The target is a ComEA family DNA-binding protein from the cyanobacterium *Leptolyngbya* sp. FACHB-261, possibly a single domain of it. Proteins of this family are best known for binding incoming DNA during natural transformation in bacteria.

Target sequence: MLNDPYHRLQSLSEVEVAVRLGLVVDVNRASVDDWLRLPGISIRQARSLVSLTRAGVQFYCLEDVAGAIGAPVEQLQTLAPALRFCFYDPDGAELPVRLDPNLASSEELANLPGVDSNLAQAITHNRGQHGPYRDLADLQQRLHLPPKLTATLLHHIQF

The site combines helices and loops. The helices supply Leu52, Ala55, Glu63, Asp64, Gly67, Ala68, Val73, Glu74 and Gln77. The loops supply Gly56 to Cys61, Gly70, Phe87 to Asp91, Val97, Arg98 and Gln158. The surface is therefore mixed: aromatic and greasy patches at Tyr60, Phe59 and Phe87, with acidic residues around them.

The binder is a nanobody, a single antibody domain that makes contact mainly through three loops, CDR1, CDR2 and CDR3. Residues are numbered sequentially along each chain, not by an antibody scheme.

Starting binder sequence: QVQLVESGGGLVQPGGSLRLSCAASGITFSSAPVGWYRQAPGKQRELVARSYSNGVTLYADSVKGRFTISRDNDKSTVYLQMNSLKPEDTAVYYCNIHRFRSRVYVVSSSWGQGTQVTVSS

Predicted starting complex, target first:
């Protein structure tokens, strides 16, 4: 998403403001009330999503959420910046599994939200030339990451 | 090094059935969530079904009651039984695996090449 900051102009602006005010929905731990903070999510849809995660479903991408509630993926695109896909070890770990950019391959990095193959390769190349990243701020500075992408990655990266 | 090979697509009449298979290699299959997605021309890829190791399944609303996902962990194969096929089911079907890599603490996503399903008179 490096060269297209607009998904749906009006809806993207609303979600961007909410994210800046701290609205983040962890799709795999969210309550009904958490889902209802989002525009366009009905109470029936929110209850269905929570019922699935309580039954052991984990959503891996926006397509999974759309499929679960019977909505077109396009309809949910404007919510994507507020959605976080944190994955939990089914053997009981409470913390989400996060990627270490010092250890991950470029292919693995390209699976992060907002990271295409070009950025993934830049991350691994910079790591090889300038040494391991110390923290998210170091990664952001060295790769000149936009603030929106940095905020998204906060929930998917650890050092 | 994970390889996914889909098979079983083809041309079928409305109301017909097909069984898709996805054979996985290069992975310990038994605990990984595996899924089927599809993409029609000009449309975004969409979920069809996902199977979790705890026995839970997730189906897209558009296929519930008609499609059944199953897995054979001994053969490292996931299946999609598609019944009562409709023209709107026409798409390339992809299988997908997510897994944790213990040393990297990452969910990696692997996709197959896809198999075409065409539902037409």
């Amino acid at each position: 998403m490096l060269n297209d900051p607009y998904h749906r102009l009006q809806s993207l602006s609303e979600v961007e403001v909410a994210v800046r005010l701290g609205l983040v929905v962890d799709v795999n731990r969210a309550s009904v009330d958490d889902w209802l903070r989002l525009p366009g999510i009905s109470i029936r849809q929110a209850r269905s999503l929570v019922s699935l995660t309580r039954a052991g479903v984990q959503f891996y991408c926006l397509e999974d959420v759309a499929g679960a509630i019977g909505a077109p993926v396009e309809q949910l695109q404007t919510l994507a910046p507020a959605l976080r896909f944190c994955f939990y070890d089914p053997d009981g770990a409470e913390l989400p599994v996060r990627l270490d950019p010092n250890l991950a391959s470029s292919e693995e990095l390209a699976n992060l939200p907002g990271v295409d193959s070009n950025l993934a390769q830049a991350i691994t190349h910079n790591r090889g030339q300038h040494g391991p990243y110390r923290d998210l701020a170091d990664l952001q500075q060295r790769l000149h990451l936009p603030p929106k992408l940095t905020a998204t990655l906060l929930h998917h990266i650890q050092f | 090094q994970v390889q996914l090979v889909e098979s079983g697509g083809g041309l079928v009449q409305p109301g017909g059935s097909l069984r898709l298979s996805c054979a996985a290699s290069g992975i310990t299959f038994s605990s990984a969530p595996v899924g089927w997605y599809r993409q029609a021309p000009g449309k975004q890829r969409e979920l069809v079904a996902r199977s979790y190791s705890n026995g839970v399944t997730l189906y897209a609303d558009s296929v519930k009651g008609r499609f059944t996902i199953s897995r054979d962990n001994d053969k490292s194969t996931v299946y999609l039984q598609m019944n009562s096929l409709k023209p709107e089911d026409t798409a390339v079907y992809y299988c997908n695996i997510h897994r944790f890599r213990s040393r990297v603490y990452v969910v990696s996503s692997s996709w197959g090449q896809g198999t075409q399903v065409t539902v037409s008179s």

In the starting model, binder Tyr52 and Leu58 in CDR2 covered target Val57, Gln58, Leu52, Phe59 and Ala68. Binder Arg50 paired with target Asp64, and Phe100 in CDR3 lay against target Phe87 and Val97. Framework residues Tyr37, Gln44 and Leu47 added contacts along the helices. Every structure and every effect described here was computed by a structure prediction model; no binding was measured.

## Mutant 1: positions 31 and 107

The replacements were serine 31 to arginine, in CDR1, and valine 107 to glycine, in CDR3. Together they were expected to help, and this mutant became the current lead. Ser31 had made no steady contact; Arg31 came loosely near target Asp89. Val107 had packed against target Phe87, a contact that Gly107 gave up. The pose also shifted, and binder Tyr52 now reached target Tyr60. A positive charge near an acidic residue may have contributed, but the two replacements were not separated.

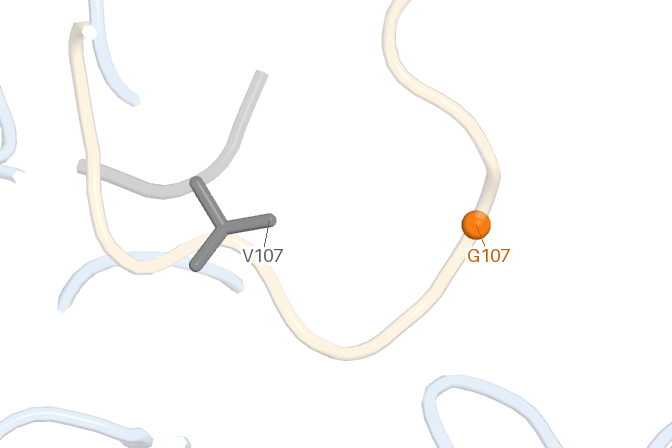
Valine 107 to glycine, with the old side chain in gray, the new one in orange and the old binder laid onto the new pose; target residues would be blue, but none is close enough to be drawn. Dashes in these pictures mark polar contacts in a single prediction; the text follows the consensus of the predictions, so the two can differ.

## Mutant 2: position 105

Tyrosine 105 to phenylalanine, in CDR3, was expected to hurt, so the current lead stayed in place. Tyr105 had packed on target Phe87. Phe105 was only loosely near target Tyr60, Phe85 and Cys86, and CDR2 and the adjoining framework lost contacts with target Val57 and Gly67. The replacement removes just a hydroxyl group, which suggests that this polar group helped to settle the ring.

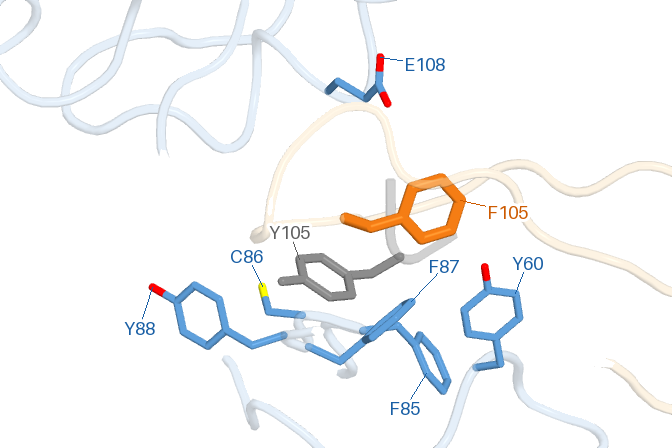
Tyrosine 105 to phenylalanine, near target Tyr60, Phe85, Cys86, Phe87, Tyr88 and Glu108.

## Mutant 3: positions 56 and 105

Here valine 56 became tryptophan, in CDR2, and tyrosine 105 became methionine. The pair was expected to hurt badly, and the lead did not change. Val56 had packed on target Gly56 and Val57, and Tyr105 on target Phe87. The model could not place either new side chain reliably. Tryptophan is far bulkier than valine and may not have fitted, though methionine 105 could equally be to blame.

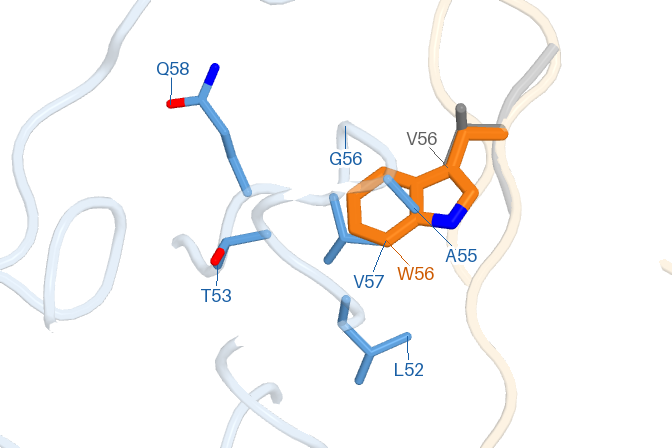
Valine 56 to tryptophan, laid onto the earlier design's pose, near target Leu52, Thr53, Ala55, Gly56, Val57 and Gln58.

## Mutant 4: positions 52, 58 and 105

Three replacements came together: tyrosine 52 to glutamine and leucine 58 to isoleucine, both in CDR2, and tyrosine 105 to leucine. The prediction was a large loss, and the current lead was kept. Gln52 still hydrogen-bonded to the backbone of target Gln58, and added a bond to that of Gly56, but it no longer packed on target Tyr60. Ile58 kept only a loose approach to Val57, where Leu58 had packed on Leu52, Val57 and Phe59. Leu105 touched nothing steadily. Scattered gains elsewhere, including Arg31 against target Asp91, did not compensate. Losing the aromatic ring at 52 is one plausible cause among three.

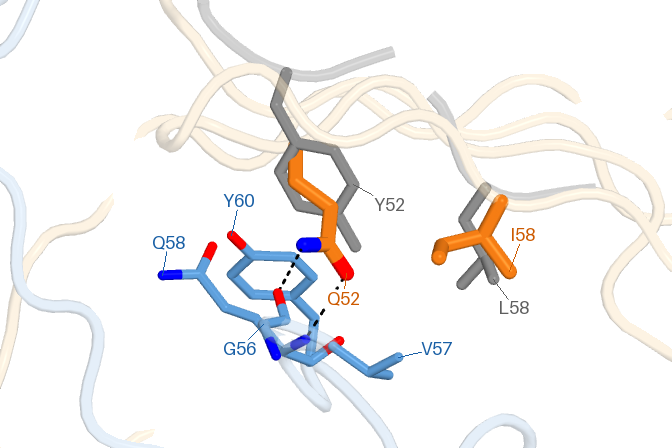
Tyrosine 52 to glutamine and leucine 58 to isoleucine, with the old binder laid onto the new pose, near target Gly56, Val57, Gln58 and Tyr60.

## Mutant 5: positions 56, 101 and 102

Valine 56 to serine was combined with two CDR3 replacements, arginine 101 to asparagine and serine 102 to threonine. The set was expected to make almost no difference, so the lead, with Val56, carried on. Ser56 exchanged valine's packing on target Gly56 and Val57 for a side-chain hydrogen bond to the backbone of Ala55. Thr102 gained a bond from its own backbone to target Gln158, while residue 101 stayed at the margin. A small polar side chain at 56 may simply have traded one modest contact for another.

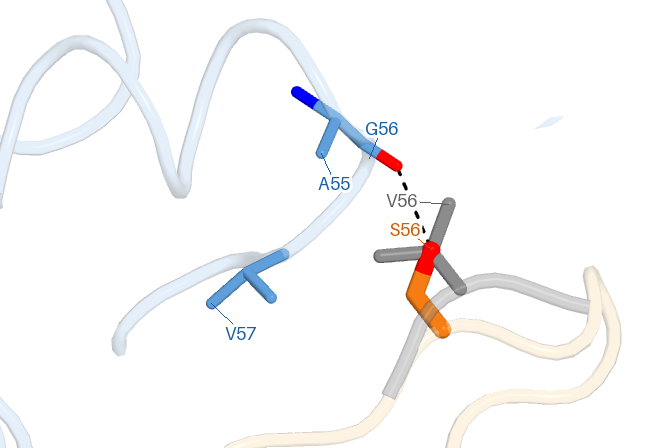
Valine 56 to serine, near target Ala55, Gly56 and Val57.

## Mutant 6: position 33

Proline 33 to lysine, in CDR1, was expected to hurt severely, leaving the current lead unchanged. Pro33 had packed on target Tyr60. With Lys33, the model gave no dependable placement for the side chain. A long, charged chain is probably a poor substitute for a compact one against this aromatic ring.

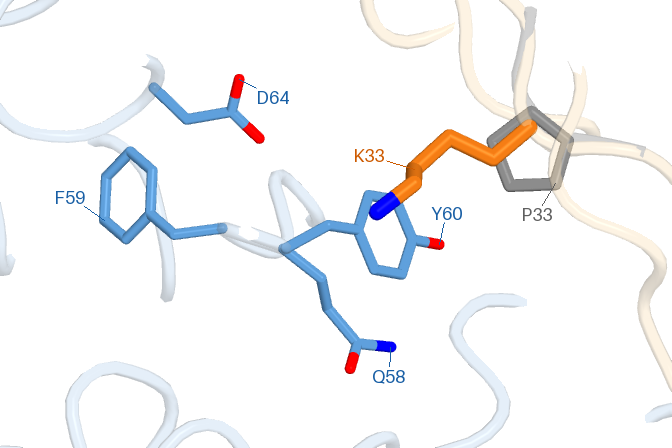
Proline 33 to lysine, laid onto the earlier design's pose, near target Gln58, Phe59, Tyr60 and Asp64.

## Mutant 7: positions 50 and 58

Two CDR2 replacements were made, arginine 50 to leucine and leucine 58 to serine. They were expected to do great harm together, and the lead stood. Arg50 had packed on target Tyr60 and formed a salt bridge with Asp64; Leu58 had packed on Leu52, Val57 and Phe59. Neither new side chain was placed with confidence. Leucine cannot supply arginine's charge, and serine offers little greasy surface, so either change could have contributed.

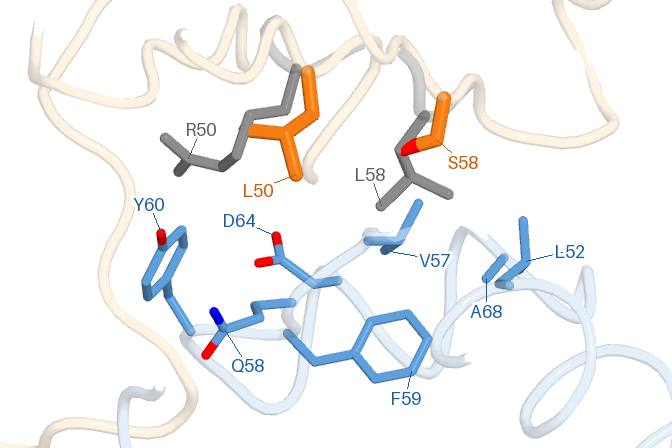
Arginine 50 to leucine and leucine 58 to serine, laid onto the earlier design's pose, near target Leu52, Val57, Gln58, Phe59, Tyr60, Asp64 and Ala68.

## Mutant 8: positions 52 and 54

In CDR2, tyrosine 52 became serine and asparagine 54 became tyrosine. This combination, too, was expected to hurt greatly, and the current lead remained. Tyr52 had packed on target Val57, Gln58 and Tyr60 and hydrogen-bonded to the backbone of Gln58. Asn54 had only skirted Gly56, Pro90 and Asp91. Both new side chains were left without a trustworthy position. Serine is too small to replace the ring at 52, which may explain much of the loss, but the new Tyr54 was not tested alone.

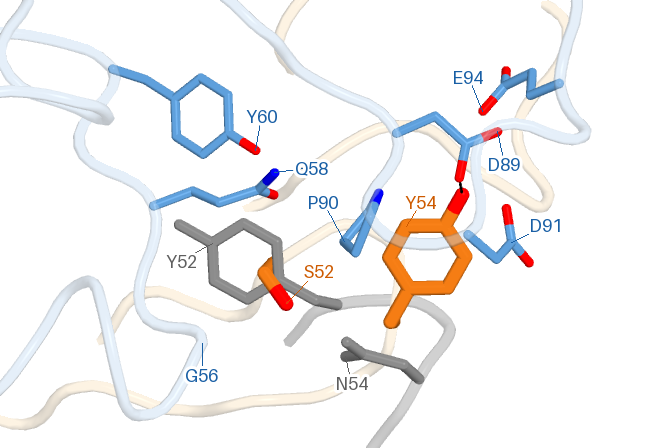
Tyrosine 52 to serine and asparagine 54 to tyrosine, near target Gly56, Gln58, Tyr60, Asp89, Pro90, Asp91 and Glu94.

## Mutant 9: positions 31 and 99

Arginine 31 returned to serine, and arginine 99, in CDR3, became glutamate. The double replacement was expected to hurt, and the lead kept Arg31 and Arg99. Ser31 lost the loose approach to target Asp89. Residue 99 touched nothing before or after. Contacts from Val56 and Leu58 to target Gly56, Val57 and Phe59 also disappeared. Both replacements remove positive charge from a binder that faces several acidic residues, a possible reason that the contacts alone do not establish.

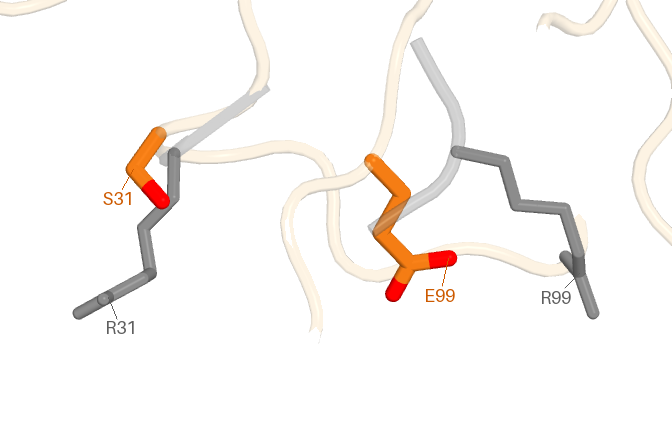
Arginine 31 to serine and arginine 99 to glutamate, with the old binder laid onto the new pose; no target residue is close enough to be drawn.

## Mutant 10: positions 34, 56 and 98

Valine 34 to glycine in CDR1, valine 56 to asparagine in CDR2 and histidine 98 to valine in CDR3 were made together. The trio was expected to help, and it became the current lead. Residue 34 made no steady contact in either form. Asn56 hydrogen-bonded through its side chain to the backbone of target Ala55, as Ser56 had. Val98 packed on Tyr60, as His98 had, and also on Phe87. Arg31 now formed a salt bridge with target Asp89, while Arg50 lost its own with Asp64. Valine's greasy side chain suits the two aromatic rings, but credit cannot be divided among the three.

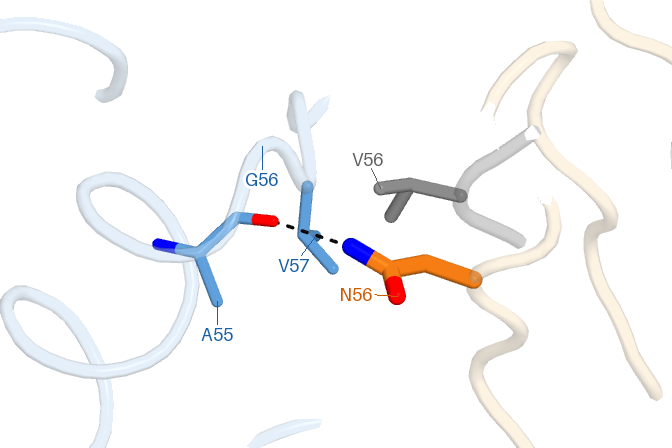
Valine 56 to asparagine, near target Ala55, Gly56 and Val57.

## Mutant 11: positions 102 and 103

Two neighbors in CDR3 changed, serine 102 to glycine and arginine 103 to tyrosine. They were expected to hurt, so the lead was retained. Ser102 and Arg103 had only brushed target Leu95 and Pro96. Tyr103 packed on Asp89 and paired backbone to backbone with Arg98, yet the pose shifted: Arg31 lost its packing on Asp91, and Val98 lost Phe87. The new contacts may have cost more than they brought.

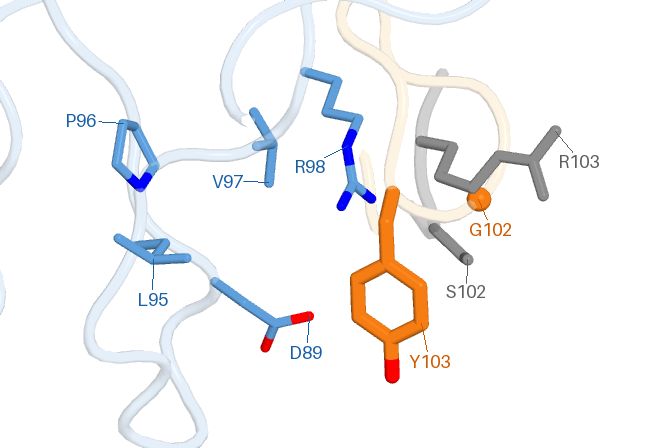
Serine 102 to glycine and arginine 103 to tyrosine, near target Asp89, Leu95, Pro96, Val97 and Arg98.

## Mutant 12: positions 50 and 107

Arginine 50 became methionine, and glycine 107 became arginine. A severe loss was expected, and the current lead stayed. Arg50 had packed on target Tyr60, and Gly107 had sat loosely by Phe87. Neither replacement could be positioned reliably. A large charged side chain in place of glycine may have crowded the site, though the loss of Arg50 could matter as much.

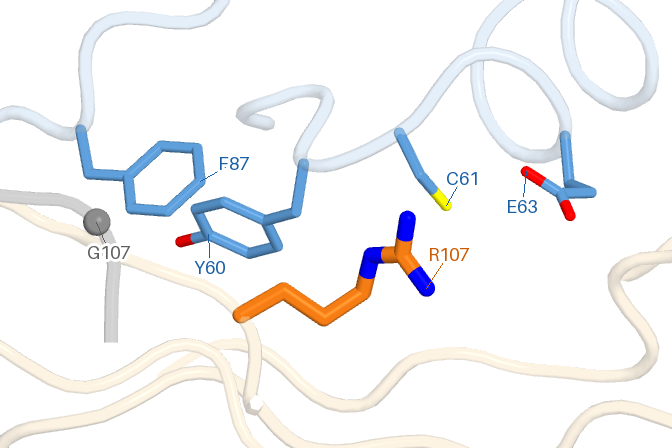
Glycine 107 to arginine, laid onto the earlier design's pose, near target Tyr60, Cys61, Glu63 and Phe87.

## Mutant 13: positions 53 and 103

Serine 53, in CDR2, and arginine 103, in CDR3, were both replaced by asparagine. Much weaker binding was predicted, and the lead was unchanged. Ser53 had been only marginally near target Pro90, and Arg103 near Pro96. The model placed neither asparagine with confidence. Such slight earlier contacts do not explain so large an effect.

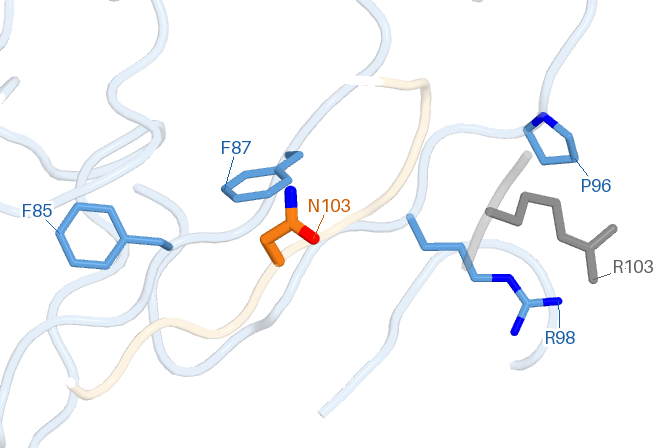
Arginine 103 to asparagine, laid onto the earlier design's pose, near target Phe85, Phe87, Pro96 and Arg98.

## Mutant 14: position 98

Valine 98 to isoleucine was expected to hurt, and the current lead kept its valine. Ile98 still packed on target Tyr60 but lost Phe87, even as Arg50 regained its salt bridge with Asp64. Isoleucine is only slightly larger, so the space here may be tight.

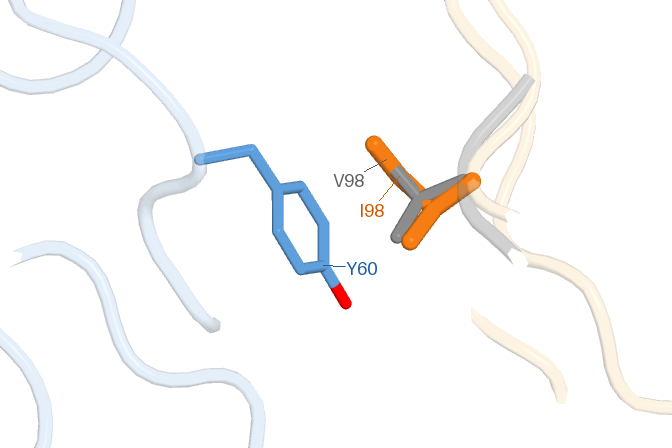
Valine 98 to isoleucine, with the old binder laid onto the new pose, near target Tyr60.

## Mutant 15: position 33

Proline 33 to serine was expected to help, and it gave a new current lead. Ser33 kept the packing on target Tyr60, and nearby Asn54 gained a side-chain hydrogen bond to the backbone of Gly56. As the only replacement, it can take the predicted gain. A small side chain, even a polar one, seems to suit this spot.

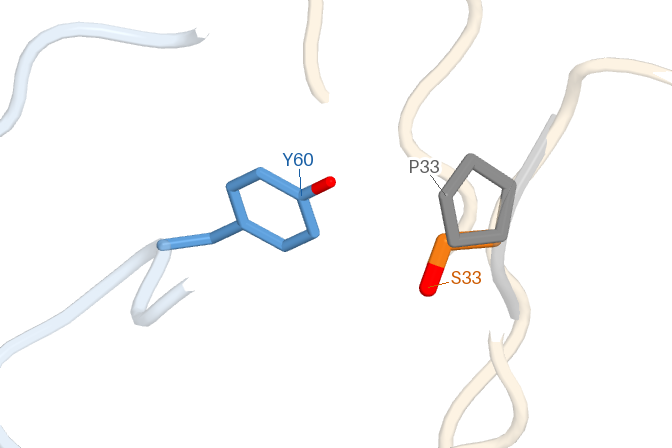
Proline 33 to serine, with the old binder laid onto the new pose, near target Tyr60.

## Mutant 16: positions 52 and 106

Tyrosine 52 to asparagine was joined by valine 106 to proline, in CDR3. The pair was expected to hurt badly, and the lead held. Asn52 barely approached target Gly56, Gln58 and Tyr60, losing the packing and the hydrogen bond of Tyr52. Pro106 gave up Val106's packing on Gln158. Arg31's salt bridge with Asp91 and Asn54's bond to Gly56 also vanished. Asparagine has no aromatic ring to cover this patch, a likely but unisolated cause.

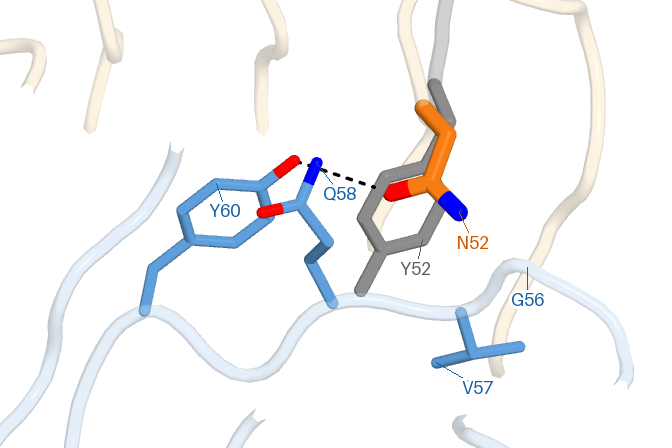
Tyrosine 52 to asparagine, with the old binder laid onto the new pose, near target Gly56, Val57, Gln58 and Tyr60.

## The final design

The best design was mutant 15, which carried Arg31, Ser33, Gly34, Asn56, Val98 and Gly107. It was predicted to be far better than the starting binder.

Final binder sequence: QVQLVESGGGLVQPGGSLRLSCAASGITFSRASGGWYRQAPGKQRELVARSYSNGNTLYADSVKGRFTISRDNDKSTVYLQMNSLKPEDTAVYYCNIVRFRSRVYVGSSSWGQGTQVTVSS

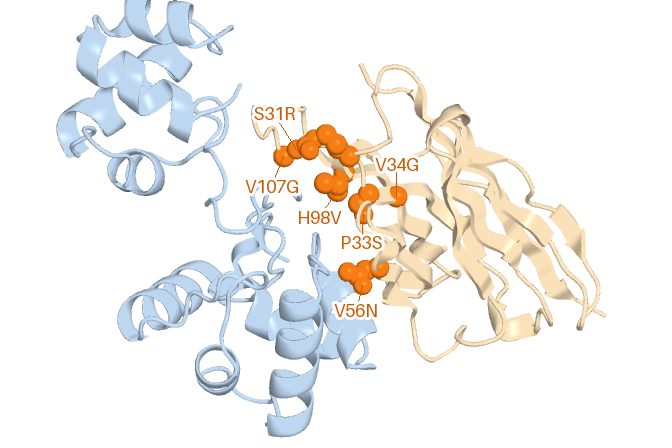
The whole final complex, with the target in pale blue, the binder in pale orange and the side chains that differ from the start as orange spheres.

## What this target wants from a binder

The predictions favor an aromatic center with charge at its edge. Tyrosine at 52 looks most important: glutamine, serine and asparagine were all expected to hurt badly, though always in company. It covers target Val57, Gln58 and Tyr60 and bonds to the Gln58 backbone. Leucine at 58 fills the greasy pocket of Leu52, Phe59 and Ala68; isoleucine and serine appeared only in losing combinations.

Around target Tyr60, compact side chains did best. Position 33 favored serine over proline and tolerated lysine poorly, while position 98 favored valine over isoleucine. Phe100 spans Tyr60 and Phe87 to Pro90, but was never varied.

At the acidic edge, arginine 31 meets Asp89 and Asp91, and arginine 45 meets Glu63. Arginine 50 is also worth keeping, since leucine and methionine both accompanied large losses, even though its salt bridge came and went. At 56, a small polar side chain can reach the Ala55 backbone, but serine's set brought no clear change, so the benefit of asparagine is uncertain.

The predictions advise against tryptophan at 56, arginine at 107 and changes to tyrosine 105, where only phenylalanine was tested alone. They also caution that new contacts, as with tyrosine 103, do not guarantee a better design.